Nanobody recognition of an IS200/IS605 family transposase

The nanobody covers a surface of the IS200/IS605 family transposase from an Omnitrophica bacterium where strands, helices and loops come together. The strands present histidine, valine and phenylalanine side chains, while the helices mix nonpolar residues with a tyrosine and charged groups.

Target sequence: MVGRNYHQIFNHFVWRTKESEPLLSDEIRERVHQAIWEKCKELGCPPIAIGSIEDHIHLLVEMKPSISPAELIKSVKGSSSHYISQDLITDRPFHWQSSYGVFSISKRIVPKTRDYVLNQRQHHSEGPVFQELERTE

Starting nanobody: EVKLVESGGGLVQPGGSLRLSCAASGSILRFYFVGWYRQTPGKQRDLVADIMFFGLIDYGDSVKGRFTISRDNTKNTVYLQMNSLKPEDTAVYYCYGEDRDGDEYWGQGTQVTVSS

Here is the predicted structure of the unmutated complex.
Amino acid sequence: MVGRNYHQIFNHFVWRTKESEPLLSDEIRERVHQAIWEKCKELGCPPIAIGSIEDHIHLLVEMKPSISPAELIKSVKGSSSHYISQDLITDRPFHWQSSYGVFSISKRIVPKTRDYVLNQRQHHSEGPVFQELERTE
Amino acid sequence: EVKLVESGGGLVQPGGSLRLSCAASGSILRFYFVGWYRQTPGKQRDLVADIMFFGLIDYGDSVKGRFTISRDNTKNTVYLQMNSLKPEDTAVYYCYGEDRDGDEYWGQGTQVTVSS
């Protein structure tokens, strides 16, 4: 089954800090990324790229077929929020925003997407993406 | 079938400005990447700017700081604001879209000419 191999499922996740507070400082960002990266590996979902600016994260990951996007993001947000609150930002509350965005992509566009995710500051866009991510019931 | 239609090209003096528009016949959000390439005679198409679905933007090195891409999701239109135009910006400008499967969709192109 070539070209229709649905065991190669790639998701691009986006989520942000509560109310877009700029809490992902340069000082902690790499450690936050590493914690998320290791959690993805633990879940059997090989991470491909992670990048952030001060108020949101992009994650590109190959999904294990037995885990849903909702299960992945719940685990990643939960473990990283705990780590950040315990070890990295101890002088103020830290929370992720409850919503997230996800887009499923084919293998053909993974390399281009990886480049965008890794170069967040060069590719940052202002506007409606975060408003759409906040639209939940 | 989705169509992309460019408008706004023309003749302009160096230092001037133009705004290109690209209207999609369907939802612009079907494209994972949407934006602009340009081509001069005898050369391949070069990236000018594009927007990813989640809003990340890339610019070609020669236009960074002078051009601004934007997207209006309610009008299914992508724009290219071109400022401080130079003779080197003379080209045919193509709107393009790339869906989640990597399939490419191209407009017919609009000529931009920068000369004194």

Both chains are numbered sequentially, without an antibody numbering scheme, and CDR1 to CDR3 are the binder's variable loops. All structures are computed, and every verdict on binding is a prediction from a modeled interface score rather than a measurement. Each mutant is made from and compared with the reference, the best design so far.

1. Isoleucine in place of Phe53, in the binder's CDR2, improves predicted binding. The phenylalanine rests against target Phe103; isoleucine keeps that contact and adds target Leu133, which the neighboring binder Phe54 now reaches too. The branched side chain probably lets both residues settle more fully onto this nonpolar patch. The mutant becomes the reference.

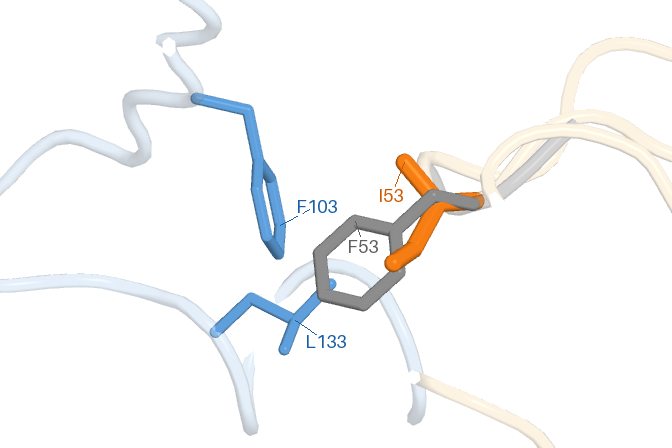
Isoleucine in place of Phe53, with the old side chain gray, the new one orange, and target Phe103 and Leu133 blue. Dashes in these pictures mark polar contacts in a single prediction; the text counts only contacts that most of the models share.

2. Serine in place of Leu56 and leucine in place of Asp58, both in CDR2, leave predicted binding essentially unchanged. Serine trades packing against target His58 and Gln120 for a hydrogen bond to Gln120, while leucine forfeits the aspartate's hydrogen bond to target His123. Both positions still touch target Tyr116, which may explain the tolerance. Neither replacement is kept.

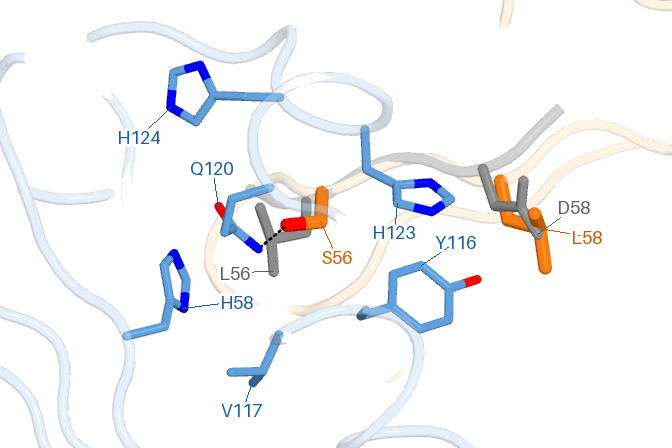
Serine in place of Leu56 and leucine in place of Asp58, near target His58, Tyr116, Gln120 and His123.

3. With serine in place of Tyr96 in CDR3, the mutant scores about level with the reference. The tyrosine only grazes target Lys112 and serine makes no lasting contact, so apparently little is at stake. The binder shifts, its Phe33 moving from target Lys112 and Tyr116 to Ile109, and its Phe54 reaching Tyr116. The reference stands.

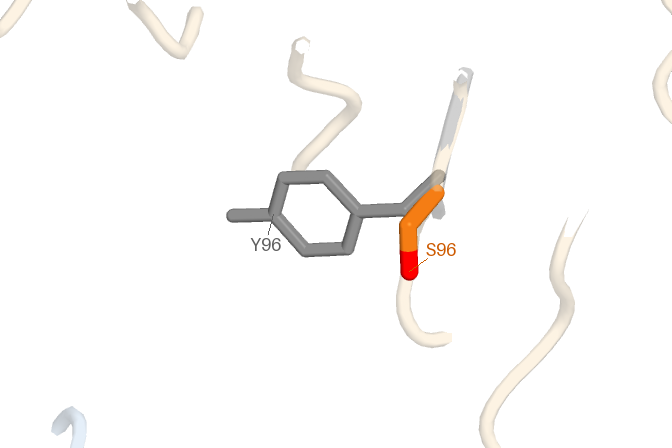
Serine in place of Tyr96, with the earlier binder superimposed on the new pose.

4. Leucine in place of Ile53, together with proline in place of Phe54, makes no appreciable difference to the score. Leucine preserves the contacts with target Phe103 and Leu133. Proline retains target His12 and Phe103 but gives up the rest of the ring's footprint, including Val14, His58 and Leu133. The contacts do not explain why this loss costs so little. The pair is not carried forward.

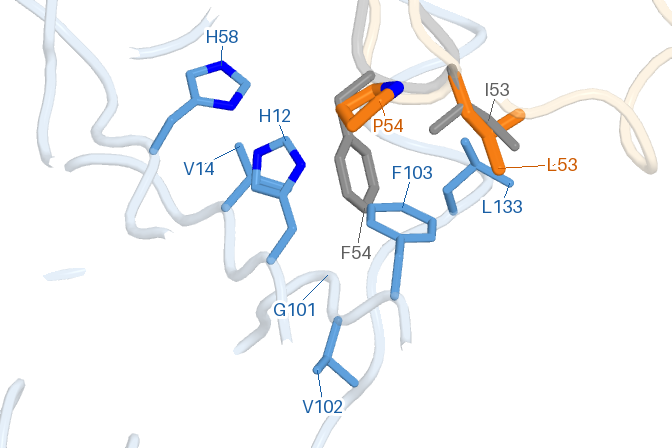
Leucine in place of Ile53 and proline in place of Phe54, near target His12, Val14, His58, Phe103 and Leu133.

5. Alanine in place of Gly102, in CDR3, is superior by the score. The glycine backbone hydrogen-bonds to target Arg108, whereas alanine lies against target Ile105 and Ser106. The pose shifts, and binder Tyr96 now hydrogen-bonds to Arg108. Binder Phe33 and Phe54 rearrange much as in mutant 3, which gains nothing, so the new CDR3 contacts are the likelier source of the benefit. This mutant is the new reference.

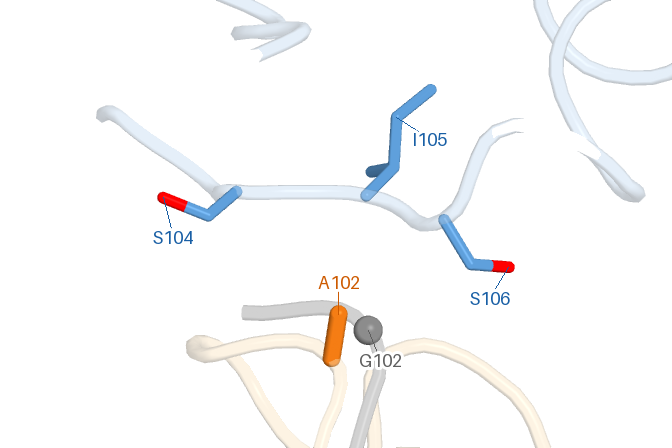
Alanine in place of Gly102 beside target Ser104, Ile105 and Ser106, with the earlier binder superimposed on the new pose.

6. Aspartate in place of Phe54 greatly reduces predicted binding. In the reference, this CDR2 ring sits among target His12, His58, Phe103, Tyr116, Val129, Phe130 and Leu133; the mutant cannot be placed reliably on the target. A short carboxylate would presumably cover little of this largely aromatic and aliphatic site while paying heavily to shed its water. Phenylalanine stays.

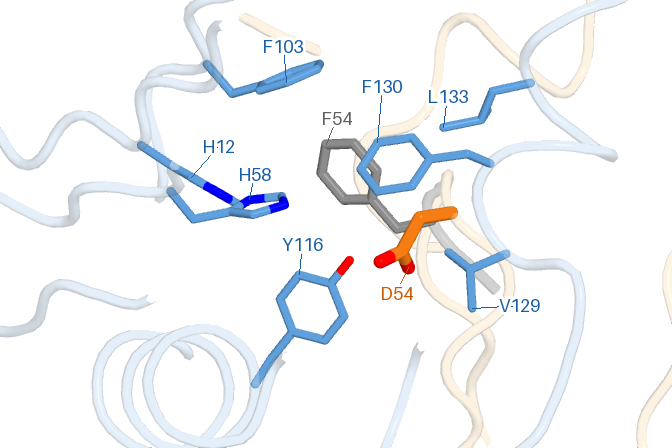
Aspartate in place of Phe54, overlaid on the reference pose among target His12, His58, Phe103, Tyr116 and Leu133.

7. The mutant with alanine in place of Asp50, in CDR2, scores below the reference. Aspartate forms a salt bridge with target Lys112, whereas alanine merely brushes target Tyr116. The binder also moves, separating its Phe54 from target His58 and Tyr116 and breaking the bond from its Tyr96 to target Arg108. The charge pair seems to help position the whole nanobody, and Asp50 is retained.

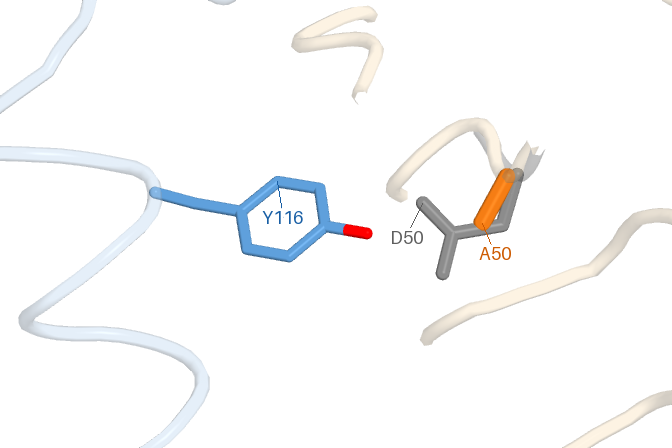
Alanine in place of Asp50 near target Tyr116, with the earlier binder superimposed on the new pose.

8. Arginine in place of Phe54 is far inferior by the score. No dependable binding geometry emerges to replace the ring's contacts with target His12, Phe103 and their neighbors. Arginine has ample length, yet fares like aspartate, suggesting that this site disfavors charge of either sign. The replacement is dropped.

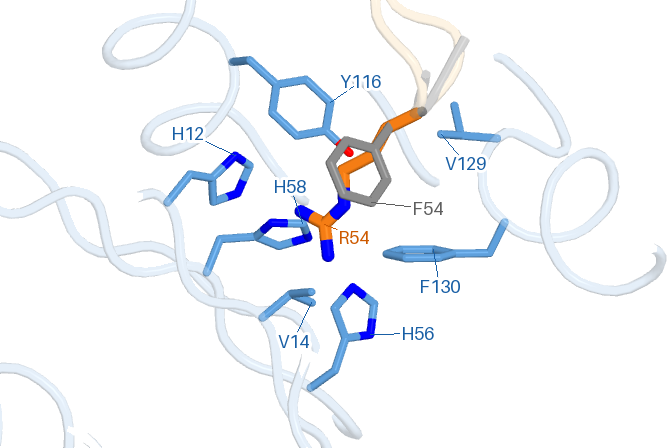
Arginine in place of Phe54, overlaid on the reference pose among target His12, His58, Tyr116, Val129 and Phe130.

9. With leucine in place of Tyr32, in CDR1, predicted binding is sharply reduced. The tyrosine hydrogen-bonds to target His12 and lies against His12, Phe103, Ile105 and Ile109; the mutant's position on the target is uncertain. Leucine offers neither a flat ring nor a hydroxyl, so nonpolar character alone appears insufficient here. The reference keeps Tyr32.

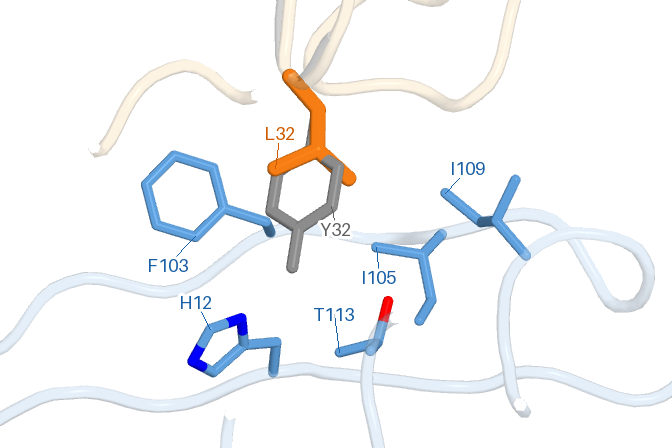
Leucine in place of Tyr32, overlaid on the reference pose with target His12, Phe103, Ile105, Ile109 and Thr113.

10. Leucine in place of Met52 and proline in place of Leu56 give a mutant that scores above the reference. Both original CDR2 residues lean on target Tyr116. Proline continues to do so, while Leu52 meets target Ile109 instead. Good aliphatic packing or a stiffer loop could account for the gain, but neither replacement is tested alone. Both enter the reference.

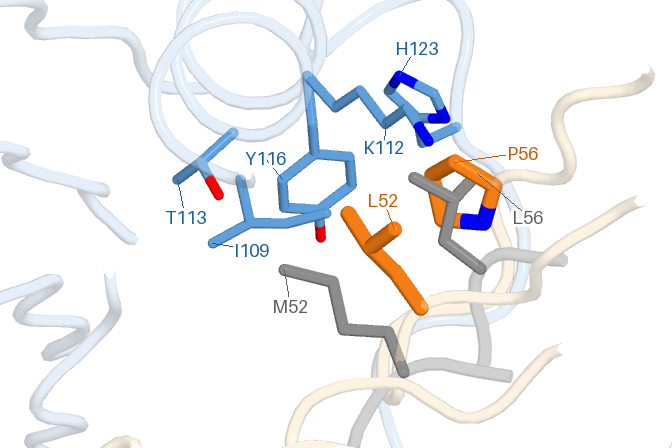
Leucine in place of Met52 and proline in place of Leu56, near target Ile109, Lys112, Thr113, Tyr116 and His123.

11. Valine in place of Phe54 scores far below the reference. Phenylalanine spans target His12, His58, Phe103, Tyr116, Val129 and Leu133, of which valine reaches only Tyr116. Although nonpolar, valine seems too short to bridge the site from this version of the loop. It is not adopted.

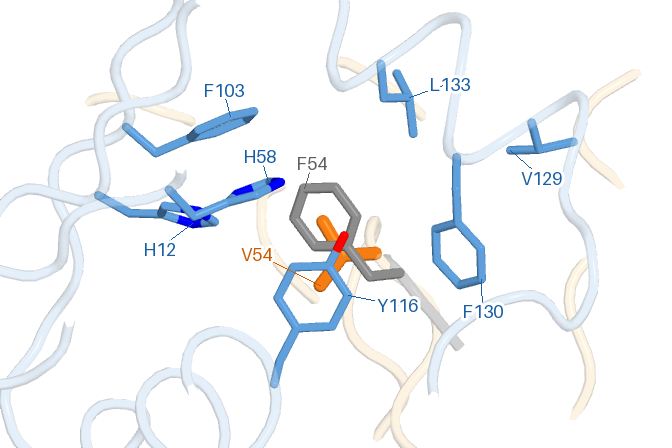
Valine in place of Phe54, among target His12, His58, Phe103, Tyr116, Val129 and Leu133.

12. Proline in place of Phe54, this time alone, greatly reduces predicted binding. It touches only target Phe130 and Leu133, losing the His12 and Phe103 contacts that proline preserves in mutant 4. That mutant differs at binder positions 52, 53, 56 and 102, so tolerance of proline probably depends on the surrounding sequence and pose. Phe54 remains.

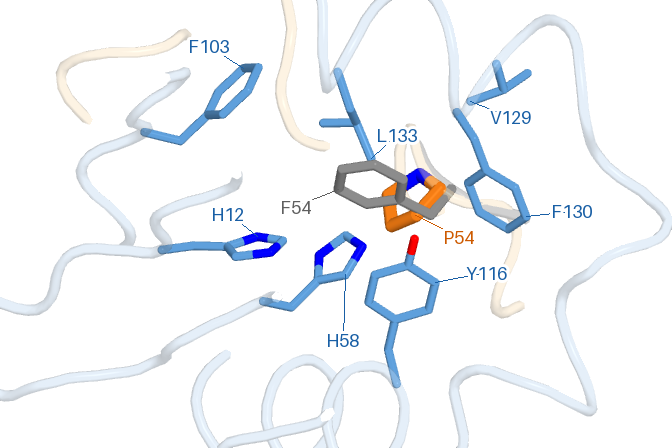
Proline in place of Phe54, among target His12, Phe103, Tyr116, Phe130 and Leu133.

13. With threonine in place of Ile57 in CDR2 and lysine in place of Arg100 in CDR3, predicted binding is about the same. Neither residue at position 57 engages the target persistently. Lysine, like arginine, rests on target Phe103 and makes a backbone-to-backbone hydrogen bond with target Ser104, contacts that apparently need no guanidinium group. The reference is unaltered.

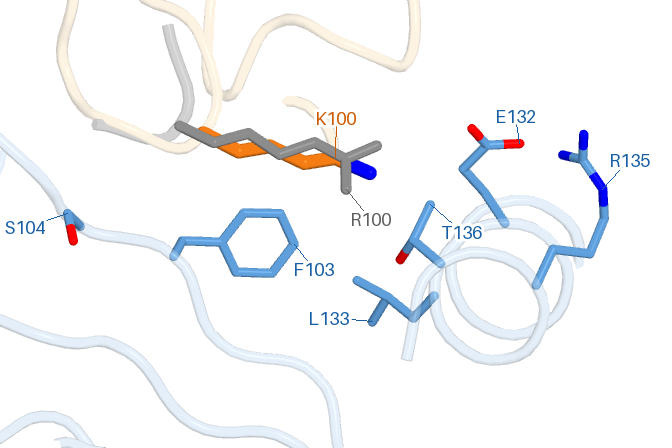
Lysine in place of Arg100, near target Phe103, Ser104, Glu132 and Leu133.

14. Aspartate in place of Glu98, combined with glutamine in place of Ala102, is far inferior by the score. In the reference CDR3, Glu98 hydrogen-bonds to target Ser106 and forms a salt bridge with target Arg108. Ala102 pairs its backbone with that of target Ser104 and fits against Ile105 and Ser106. The mutant has no well-defined pose. Aspartate may fall short, or glutamine may crowd the target, but their effects cannot be separated. Both are discarded.

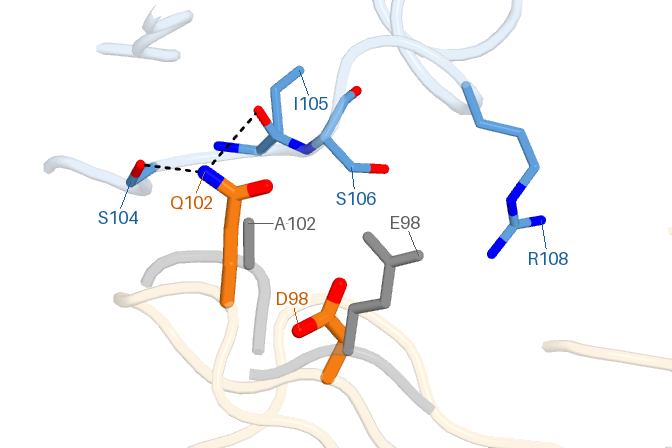
Aspartate in place of Glu98 and glutamine in place of Ala102, near target Ser104, Ile105, Ser106 and Arg108.

15. Serine in place of Tyr32 and methionine in place of Phe54 put the mutant far below the reference in score. Both rings that meet target His12 and Phe103 are removed, along with the tyrosine that hydrogen-bonds to target His12 and Thr113, and no convincing complex is predicted. Other replacements show each position to be sensitive, so either change could be responsible. Neither is kept.

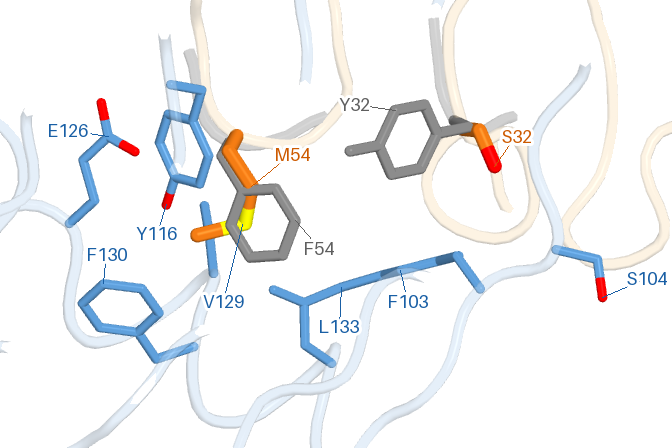
Serine in place of Tyr32 and methionine in place of Phe54, with target Phe103, Tyr116, Val129, Phe130 and Leu133.

The best design overall is mutant 10, which carries Leu52, Ile53, Pro56 and Ala102. It scores far above the starting nanobody, and its interface is predicted with moderate confidence.

Final sequence: EVKLVESGGGLVQPGGSLRLSCAASGSILRFYFVGWYRQTPGKQRDLVADILIFGPIDYGDSVKGRFTISRDNTKNTVYLQMNSLKPEDTAVYYCYGEDRDADEYWGQGTQVTVSS

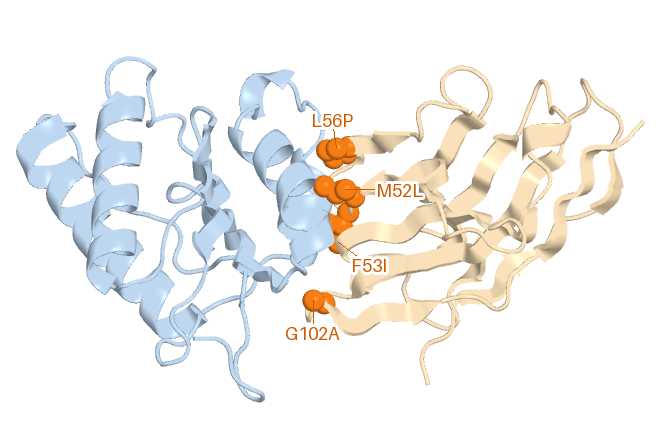
The final complex, with the target pale blue, the binder pale orange, and side chains that differ from the start as orange spheres.

Against this target, the predictions favor two aromatic anchors. Binder Tyr32 combines ring packing with hydrogen bonds to target His12 and Thr113, and binder Phe54 spans the site from target His12 and Phe103 to Tyr116 and Leu133. Around them, compact nonpolar side chains are preferred: isoleucine at 53 against target Phe103 and Leu133, alanine at 102 against target Ile105 and Ser106, and, as a pair, leucine at 52 and proline at 56 against target Ile109 and Tyr116.

The predictions also favor acidic partners for the target's basic helix residues, with binder Asp50 facing Lys112 and, less certainly, binder Glu98 facing Arg108. They disfavor charge at binder position 54, a small residue there in the final loop, loss of the tyrosine at 32 or the carboxylate at 50, and shortening residue 98 while enlarging residue 102.